# Reshaping a minibinder against carboxymethylenebutenolidase

The binder covers a surface of an Actinomycetes carboxymethylenebutenolidase formed by a short helix and several neighbouring loops. Glycine, proline and alanine leave the helix face flat and largely nonpolar, with charged side chains around its edges. No experiments inform this account: the structures and the effects on binding are all computed.

Target sequence: MTAVQGTDVDIRTEDGTADAYLAHPGDGQARPAVLFYMDAFGLRPQLRSMADRLAAAGYTVLVPNVFYRHGRAPVVELPEFIDAAARPGLFARLGPLIGELTPEVSMRDAGAFLRWLAECPVAADGPVAVTGYCMGARLALFTAGTYPARVAAAAGFHGGRLATETPDSPHLVAGHVTAELYFGHADQDPSLPPEQIARLEDALTAAGVRHRCEVYTGAPHGYTQADTAEYHEEAAERHWAALLDLLKRTF

Starting binder, 63 residues: MDYANITSEELEEIYDDALDNGDFTSAMKIIAEIYDVYEEQSLSEEILKVIEEVQEKLMYKLI

Structure prediction before any mutation:
Amino acid sequence: MTAVQGTDVDIRTEDGTADAYLAHPGDGQARPAVLFYMDAFGLRPQLRSMADRLAAAGYTVLVPNVFYRHGRAPVVELPEFIDAAARPGLFARLGPLIGELTPEVSMRDAGAFLRWLAECPVAADGPVAVTGYCMGARLALFTAGTYPARVAAAAGFHGGRLATETPDSPHLVAGHVTAELYFGHADQDPSLPPEQIARLEDALTAAGVRHRCEVYTGAPHGYTQADTAEYHEEAAERHWAALLDLLKRTF
Amino acid sequence: MDYANITSEELEEIYDDALDNGDFTSAMKIIAEIYDVYEEQSLSEEILKVIEEVQEKLMYKLI
């Protein structure tokens, strides 16, 4: 098994320079690429470890700091373990940053990330897969609909606000999606109530998108993140199985 | 609005206004400013708990 190589890279965008983590098998061979969208806590050791796990499975993985307009990651000071006591201070700092990532802003960045991967020597030619966590699940769905020629598969895990009643809702891109989609929803997630789960399912079905949406019983919002109190090991391993299976079907 | 003397009712109104107008980003920016005032000045723990509750509800409307 080839050792994983991880490096920090800088991605030029229209609005500045986004720092990112690049993980890939260390043999230097071009591998299928995965664009990995962070959760609200941002690029940190947990996400580097997740990217390394995908790279060990044979993929080139790019994890951009989507908060780059506010500094290099970490854009706020993070404890090693994020428990309930840490959340209020973190939410005060991160909430406004999340609110500034409108679809227009975030999809302009997505174009730069996809272009960077197209020029990356260790990334194979052709479309990429996208995976996203929490707010990143929303970004993954938007990316699949905005750049259909560049995205072969997309997955979202414990995503929020995927099918709102507003005109900027991610589910409204369903008609543009050509990728196969997978969603592993958290259970009883305040950010994704049952009516949104149903609306997303209906939109994807009506658009003829190849997809599977599942609710992971007992798994709270954030269930993949081992550095938080929300971690749910069984659900996190289910997500790994689903994600790696999707990637295997795609590439 | 005087952030150091904000009431529980005024905090709840910030959230209710955001529900009515759909602008959770502006509401979160306001709540973040109020949180900073209360933390920096070590003000009422009772009101700080309400600030944190509103903040969490807004967070689920943003993520």

The binder's second helix lies along the target from P88 to E100. Its third helix runs past the target's R87, F91 and I98 toward R161 and P190, and the terminal residue reaches the target's C134 and H221. Each mutant is built on the running best and compared with it, beginning with the starting binder. Substitutions always refer to the binder.

## M28G and M59L

M28, in the second helix, rests on the target's G95 and P96, while M59, in the third, meets its F91 and I98. The short version for M28G with M59L: likely much worse binding.

G28 only grazes P96, and L59 keeps F91 but loses I98. Glycine probably leaves a gap and loosens the helix, while leucine may lack methionine's reach. The pair is discarded.

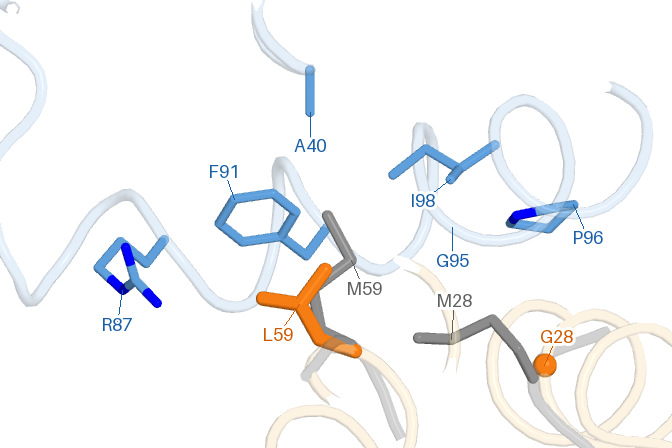
M28G and M59L near F91, G95, P96 and I98, with old side chains gray, new ones orange and target residues blue. In every panel, a dashed line is a polar contact in that particular model; some don't hold up in repeat predictions, and the text doesn't count them.

## M28L and I63M

M28L again alters the cover over the target's G95 and P96. I63M changes the terminal residue, which touches the target's C134 and H221 and hydrogen-bonds through its backbone to R138. The mutant shows greatly reduced predicted binding and is dropped.

M63 preserves those contacts, but L28 reaches only G95, and the binder's M59 slips off I98. Poorer coverage of the target helix is a plausible cause.

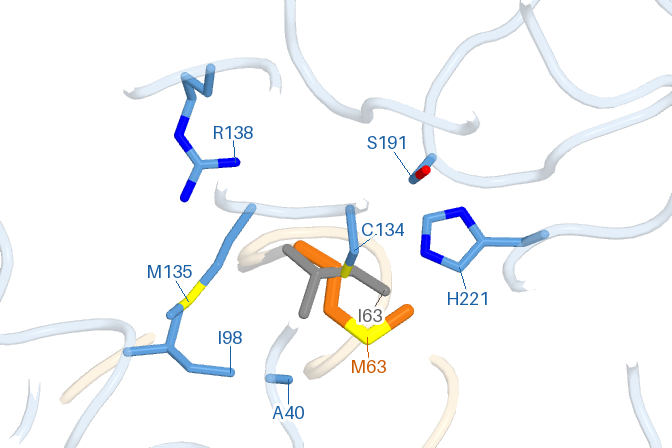
I63M beside the target's C134, R138 and H221.

## M28Y and E56D

M28Y puts an aromatic ring where methionine covers the target's G95 and P96. E56D shortens a third-helix side chain that forms a salt bridge with the target's R87. Should these be adopted, the target is expected to be held far more weakly, so both are left out.

Y28 keeps the old contacts, touches F91 and hydrogen-bonds to its backbone. However, D56 hardly reaches R87, and the binder's M59 loses I98. The ring may disturb neighbouring packing, or the lost bridge may outweigh the gains.

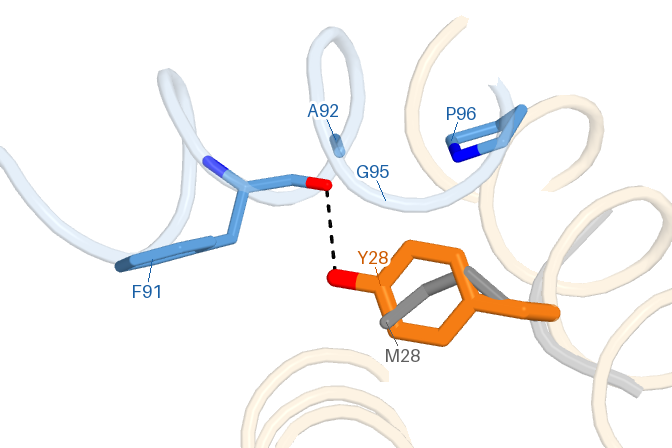
M28Y among the target's F91, A92, G95 and P96.

## M28E and K29G

M28 and K29 both lie against the target's P96, with M28 also covering G95 and K29 pairing with E100. For M28E with K29G, the prediction is much worse binding, and the starting binder stays.

No reliable bound arrangement emerges. Placing a carboxylate over a nonpolar patch while removing a salt bridge could plausibly undo this side of the interface.

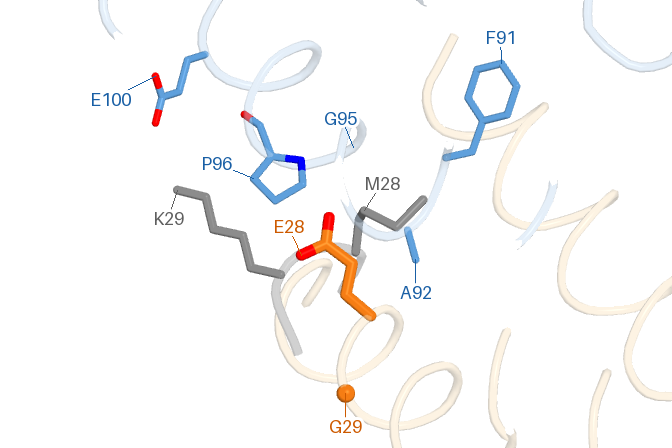
M28E and K29G with the target's G95, P96 and E100.

## E56D and L62E

E56D again shortens the partner of the target's R87. L62E adds charge at the end of the third helix, where leucine touches the target's G95 and its backbone hydrogen-bonds to R138 and R161. This mutant's computed binding is sharply reduced, and it is set aside.

Its position on the target is uncertain. Despite the nearby arginines, the side chain at 62 probably needs to be nonpolar, although E56D may share the blame.

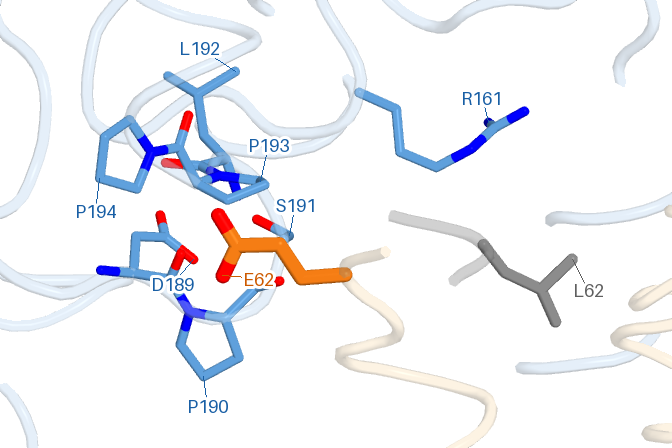
L62E laid onto the earlier design's pose, near the target's R161, D189, P190 and S191.

## Y35V and M59S

Y35, in the second helix, spreads over the target's P88, G89 and A92 and hydrogen-bonds to the G89 backbone. M59 spans the target's F91 and I98. With Y35V and M59S, the target would be held far more weakly in the model, so neither is kept.

V35 makes no lasting contact, and S59 retains only F91. The binder's M28 and Y60 find extra contacts, but its A32 leaves A92 and the K29 bridge to E100 breaks. Shrinking both side chains seems to let the binder shift.

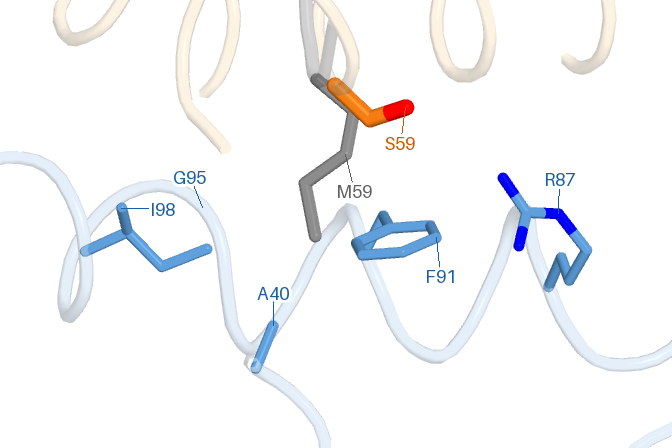
M59S near the target's F91, G95 and I98.

## L62I and I63L

These substitutions exchange two isomers. L62 touches the target's G95, I63 touches its C134 and H221, and both bond to R138 through the backbone. In short, binding is likely worse, and the exchange is rejected.

The backbone hydrogen bonds survive. I62 moves from G95 to I98, the binder's M59 loses I98, and L63 loses H221. Since size and hydrophobicity are essentially unchanged, the position of the branch appears to matter.

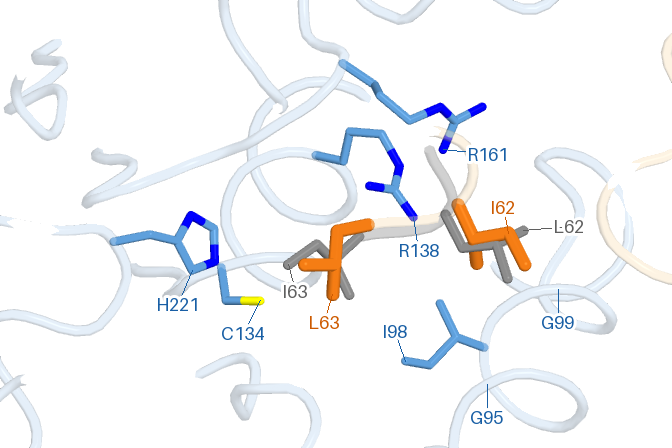
L62I and I63L among the target's G95, I98, C134, R138, R161 and H221.

## E39V and Y60W

E39, in the second helix, has no persistent contact with the target. Y60, in the third, lies against the target's loop residues P190 and S191. The E39V and Y60W mutant shows improved predicted binding and becomes the running best.

W60 keeps both contacts and extends to H221, while V39 stays clear of the target. The binder's I63 gains I98, although its E56 loses the R87 bridge and L62 leaves G95. The broader indole ring probably fills the space between the loops better, but an indirect effect of V39 cannot be excluded.

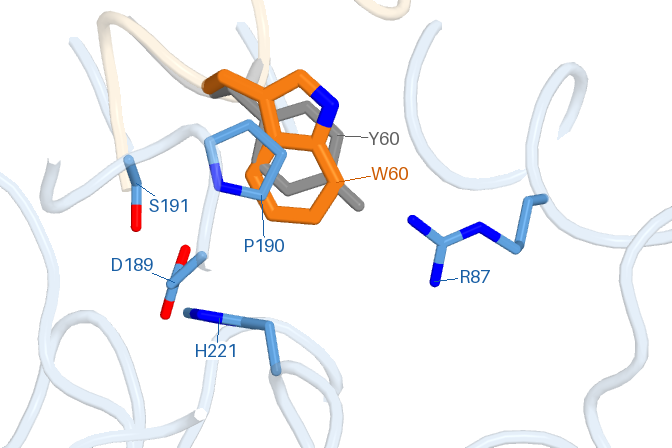
Y60W beside the target's P190, S191 and H221.

## Y35N and W60F

Y35N removes the ring covering the target's P88, G89 and A92. W60F shrinks the ring against its P190, S191 and H221. Adopting them is predicted to weaken the hold greatly, so the running best stands.

F60 touches the same residues as tryptophan, but N35 disengages. Along the second helix, T25 loses its hydrogen bond to the target's G99, and the bridges from K29 to E100 and from D36 to R93 disappear. As with valine, this suggests that the helix needs tyrosine at 35 to stay seated.

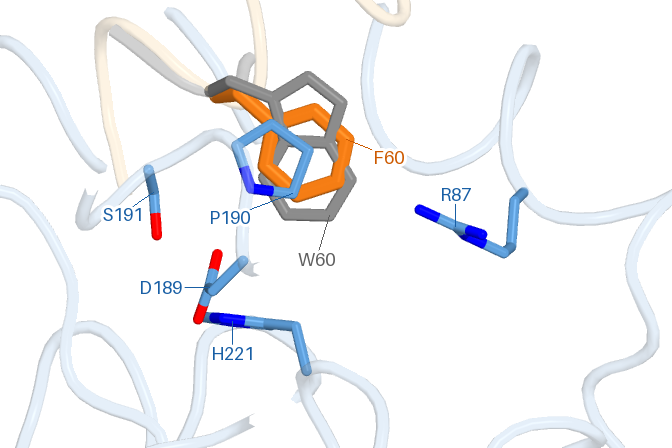
W60F beside the target's P190, S191 and H221.

## K61I and I63R

K61, in the third helix, hydrogen-bonds through its backbone to the target's R161. I63 now touches the target's I98, C134 and H221. The likely result of K61I with I63R is worse binding, and neither goes forward.

I61 keeps the bond and adds packing against R161. R63 retains C134 and the bond to R138 and gains a backbone hydrogen bond with M135, but loses I98 and H221. The new bond may not repay placing a charge where a compact hydrocarbon fitted.

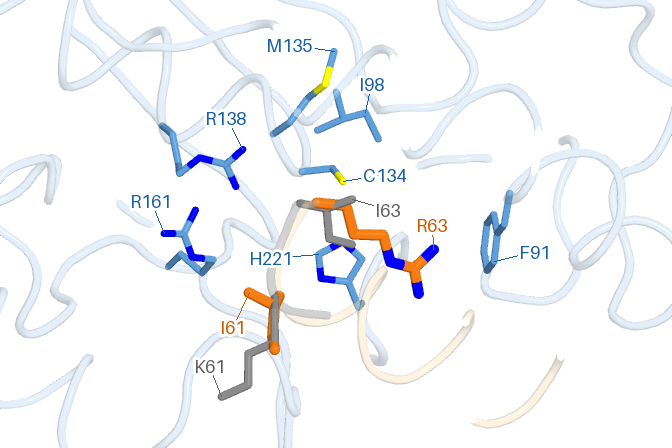
K61I and I63R with the target's I98, C134, M135, R138, R161 and H221.

## K29M and W60S

K29 touches the target's P96 and pairs with E100, while W60 spans its P190, S191 and H221. The K29M and W60S mutant shows much lower predicted binding and is discarded.

M29 keeps P96 but cannot form a salt bridge. S60 no longer reaches H221, and the binder's I63 loses I98. Its E56 regains the bridge to R87, which apparently cannot offset the lost charge pair and ring surface.

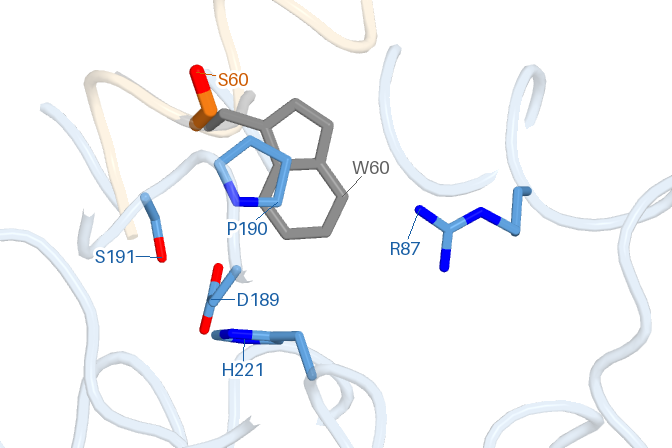
W60S near the target's P190, S191 and H221.

## G22N and Q55M

G22 sits in the loop before the second helix, without a stable target contact. Q55, in the third helix, touches the target's P88 and F91 and hydrogen-bonds to the P88 backbone. Should G22N and Q55M be adopted, the target is expected to be held more tightly. This mutant becomes the running best.

M55 gives up the hydrogen bond but covers A92 as well as P88 and F91, and the binder's L62 returns to G95. N22 just brushes the target's T166. A flexible nonpolar chain probably suits this hydrophobic patch better than an amide, though N22 may also contribute.

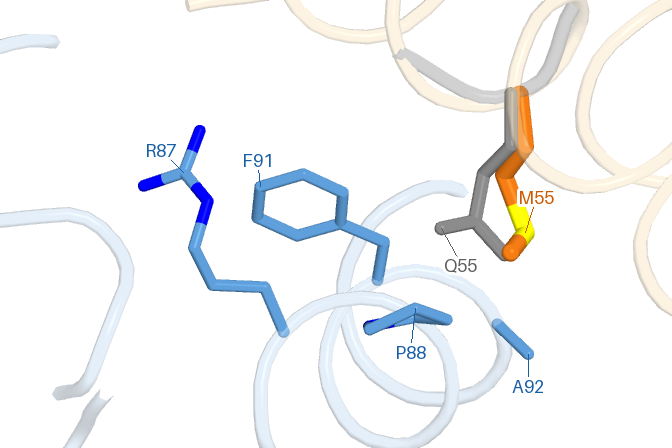
Q55M among the target's R87, P88, F91 and A92.

## D36E and M55F

D36, in the second helix, forms a salt bridge with the target's R93, and M55 covers its P88, F91 and A92. For D36E with M55F, much worse binding is likely, and both are dropped.

E36 loses the bridge despite keeping its charge, and F55 touches only A92. The binder's K29 also loses its bridge, Y35 its hydrogen bond and M59 its contact with I98. The longer acid, the rigid ring or both may unsettle the fit.

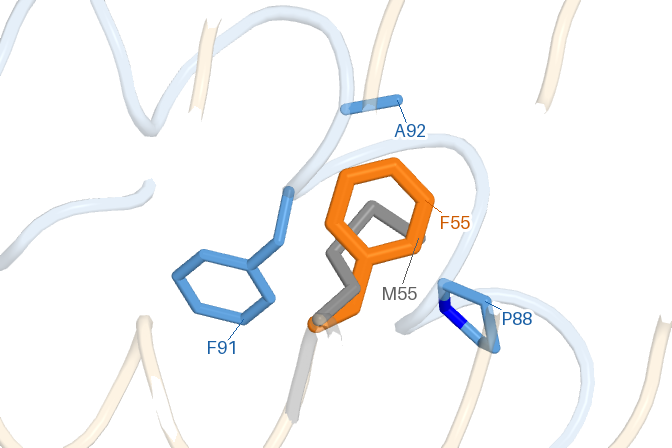
M55F beside the target's P88, F91 and A92.

## E52M and L62F

E52, in the third helix, leans on the target's P88, and L62 lies over its G95. The E52M and L62F mutant binds far less well in the prediction and is not retained.

M52 still meets P88, and F62 adds I98 and G99. Yet the binder's T25 loses its hydrogen bond to G99, K29 its bridge to E100 and Y35 its contact with P88. The larger ring may gain its contacts by displacing the second helix.

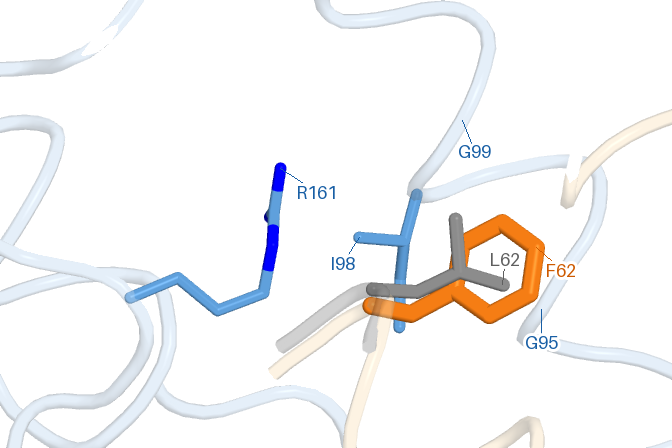
L62F among the target's G95, I98, G99 and R161.

## M55F and W60Q

M55F again places a ring where methionine covers the target's P88, F91 and A92. W60Q removes the indole from its P190, S191 and H221. With both, the modelled hold is far weaker, and the running best is unchanged.

Here F55 keeps methionine's contacts. Q60 falls short of H221, and the binder's L62 loses its backbone bond to R161. Losing the indole probably matters, although contacts alone do not show whether F55 also costs something.

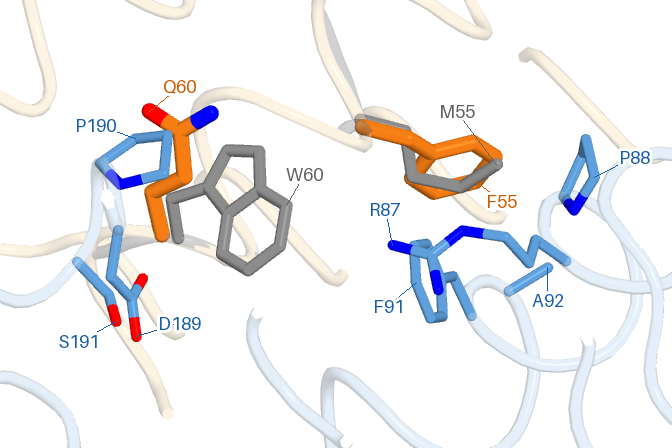
M55F and W60Q with the target's P88, F91, A92, P190 and S191.

## E56M and L62D

E56 now only skims the target's R87 and F91. L62 covers its G95 and bonds through the backbone to R138 and R161. The short version for E56M with L62D: likely much worse binding, so the pair is rejected.

The model finds no dependable placement. This echoes L62E and suggests that an acid is poorly tolerated at 62, though both mutants also alter position 56.

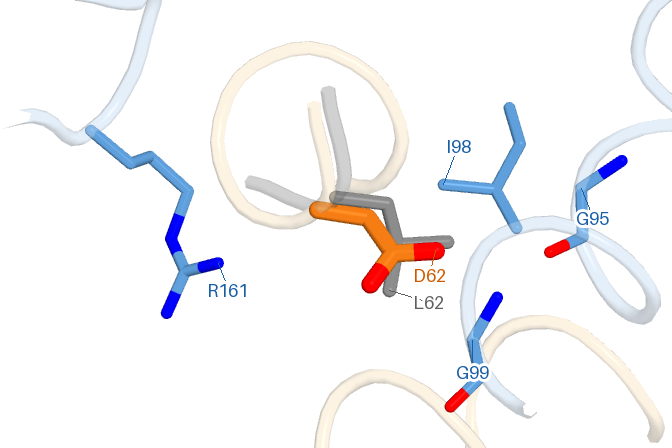
L62D near the target's G95, I98, G99 and R161.

## What this target wants from a binder

The best design overall carries G22N, E39V, Q55M and Y60W, and its predicted binding is far better than that of the starting binder, with a confidently modelled interface.

Final binder: MDYANITSEELEEIYDDALDNNDFTSAMKIIAEIYDVYVEQSLSEEILKVIEEVMEKLMWKLI

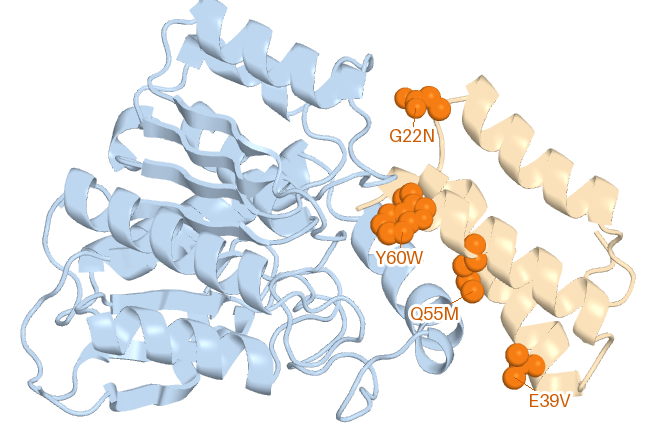
The whole final complex, with the target pale blue, the binder pale orange and side chains that differ from the start as orange spheres.

Because substitutions come in pairs, the preferences at single positions remain inferences. The predictions favor flexible methionines at binder positions 28, 55 and 59, covering the target helix from P88 to I98, alongside a small A32 and a tyrosine at 35. At the edges they favor T25 bonding to the target's G99 backbone, K29 pairing with E100 and D36 with R93.

Near the binder's C-terminus, they favor tryptophan at 60 against the target's P190, S191 and H221, followed by leucine at 62 and isoleucine at 63. The backbone of residues 61 to 63 should remain within bonding distance of the target's R138 and R161.

The predictions argue against acids at 28 or 62, a charge at 63, and small side chains at 35, 59 or 60. Rings at 28, 55 or 62 also accompany large predicted losses. Added contact appears to help only when the rest of the binder stays seated.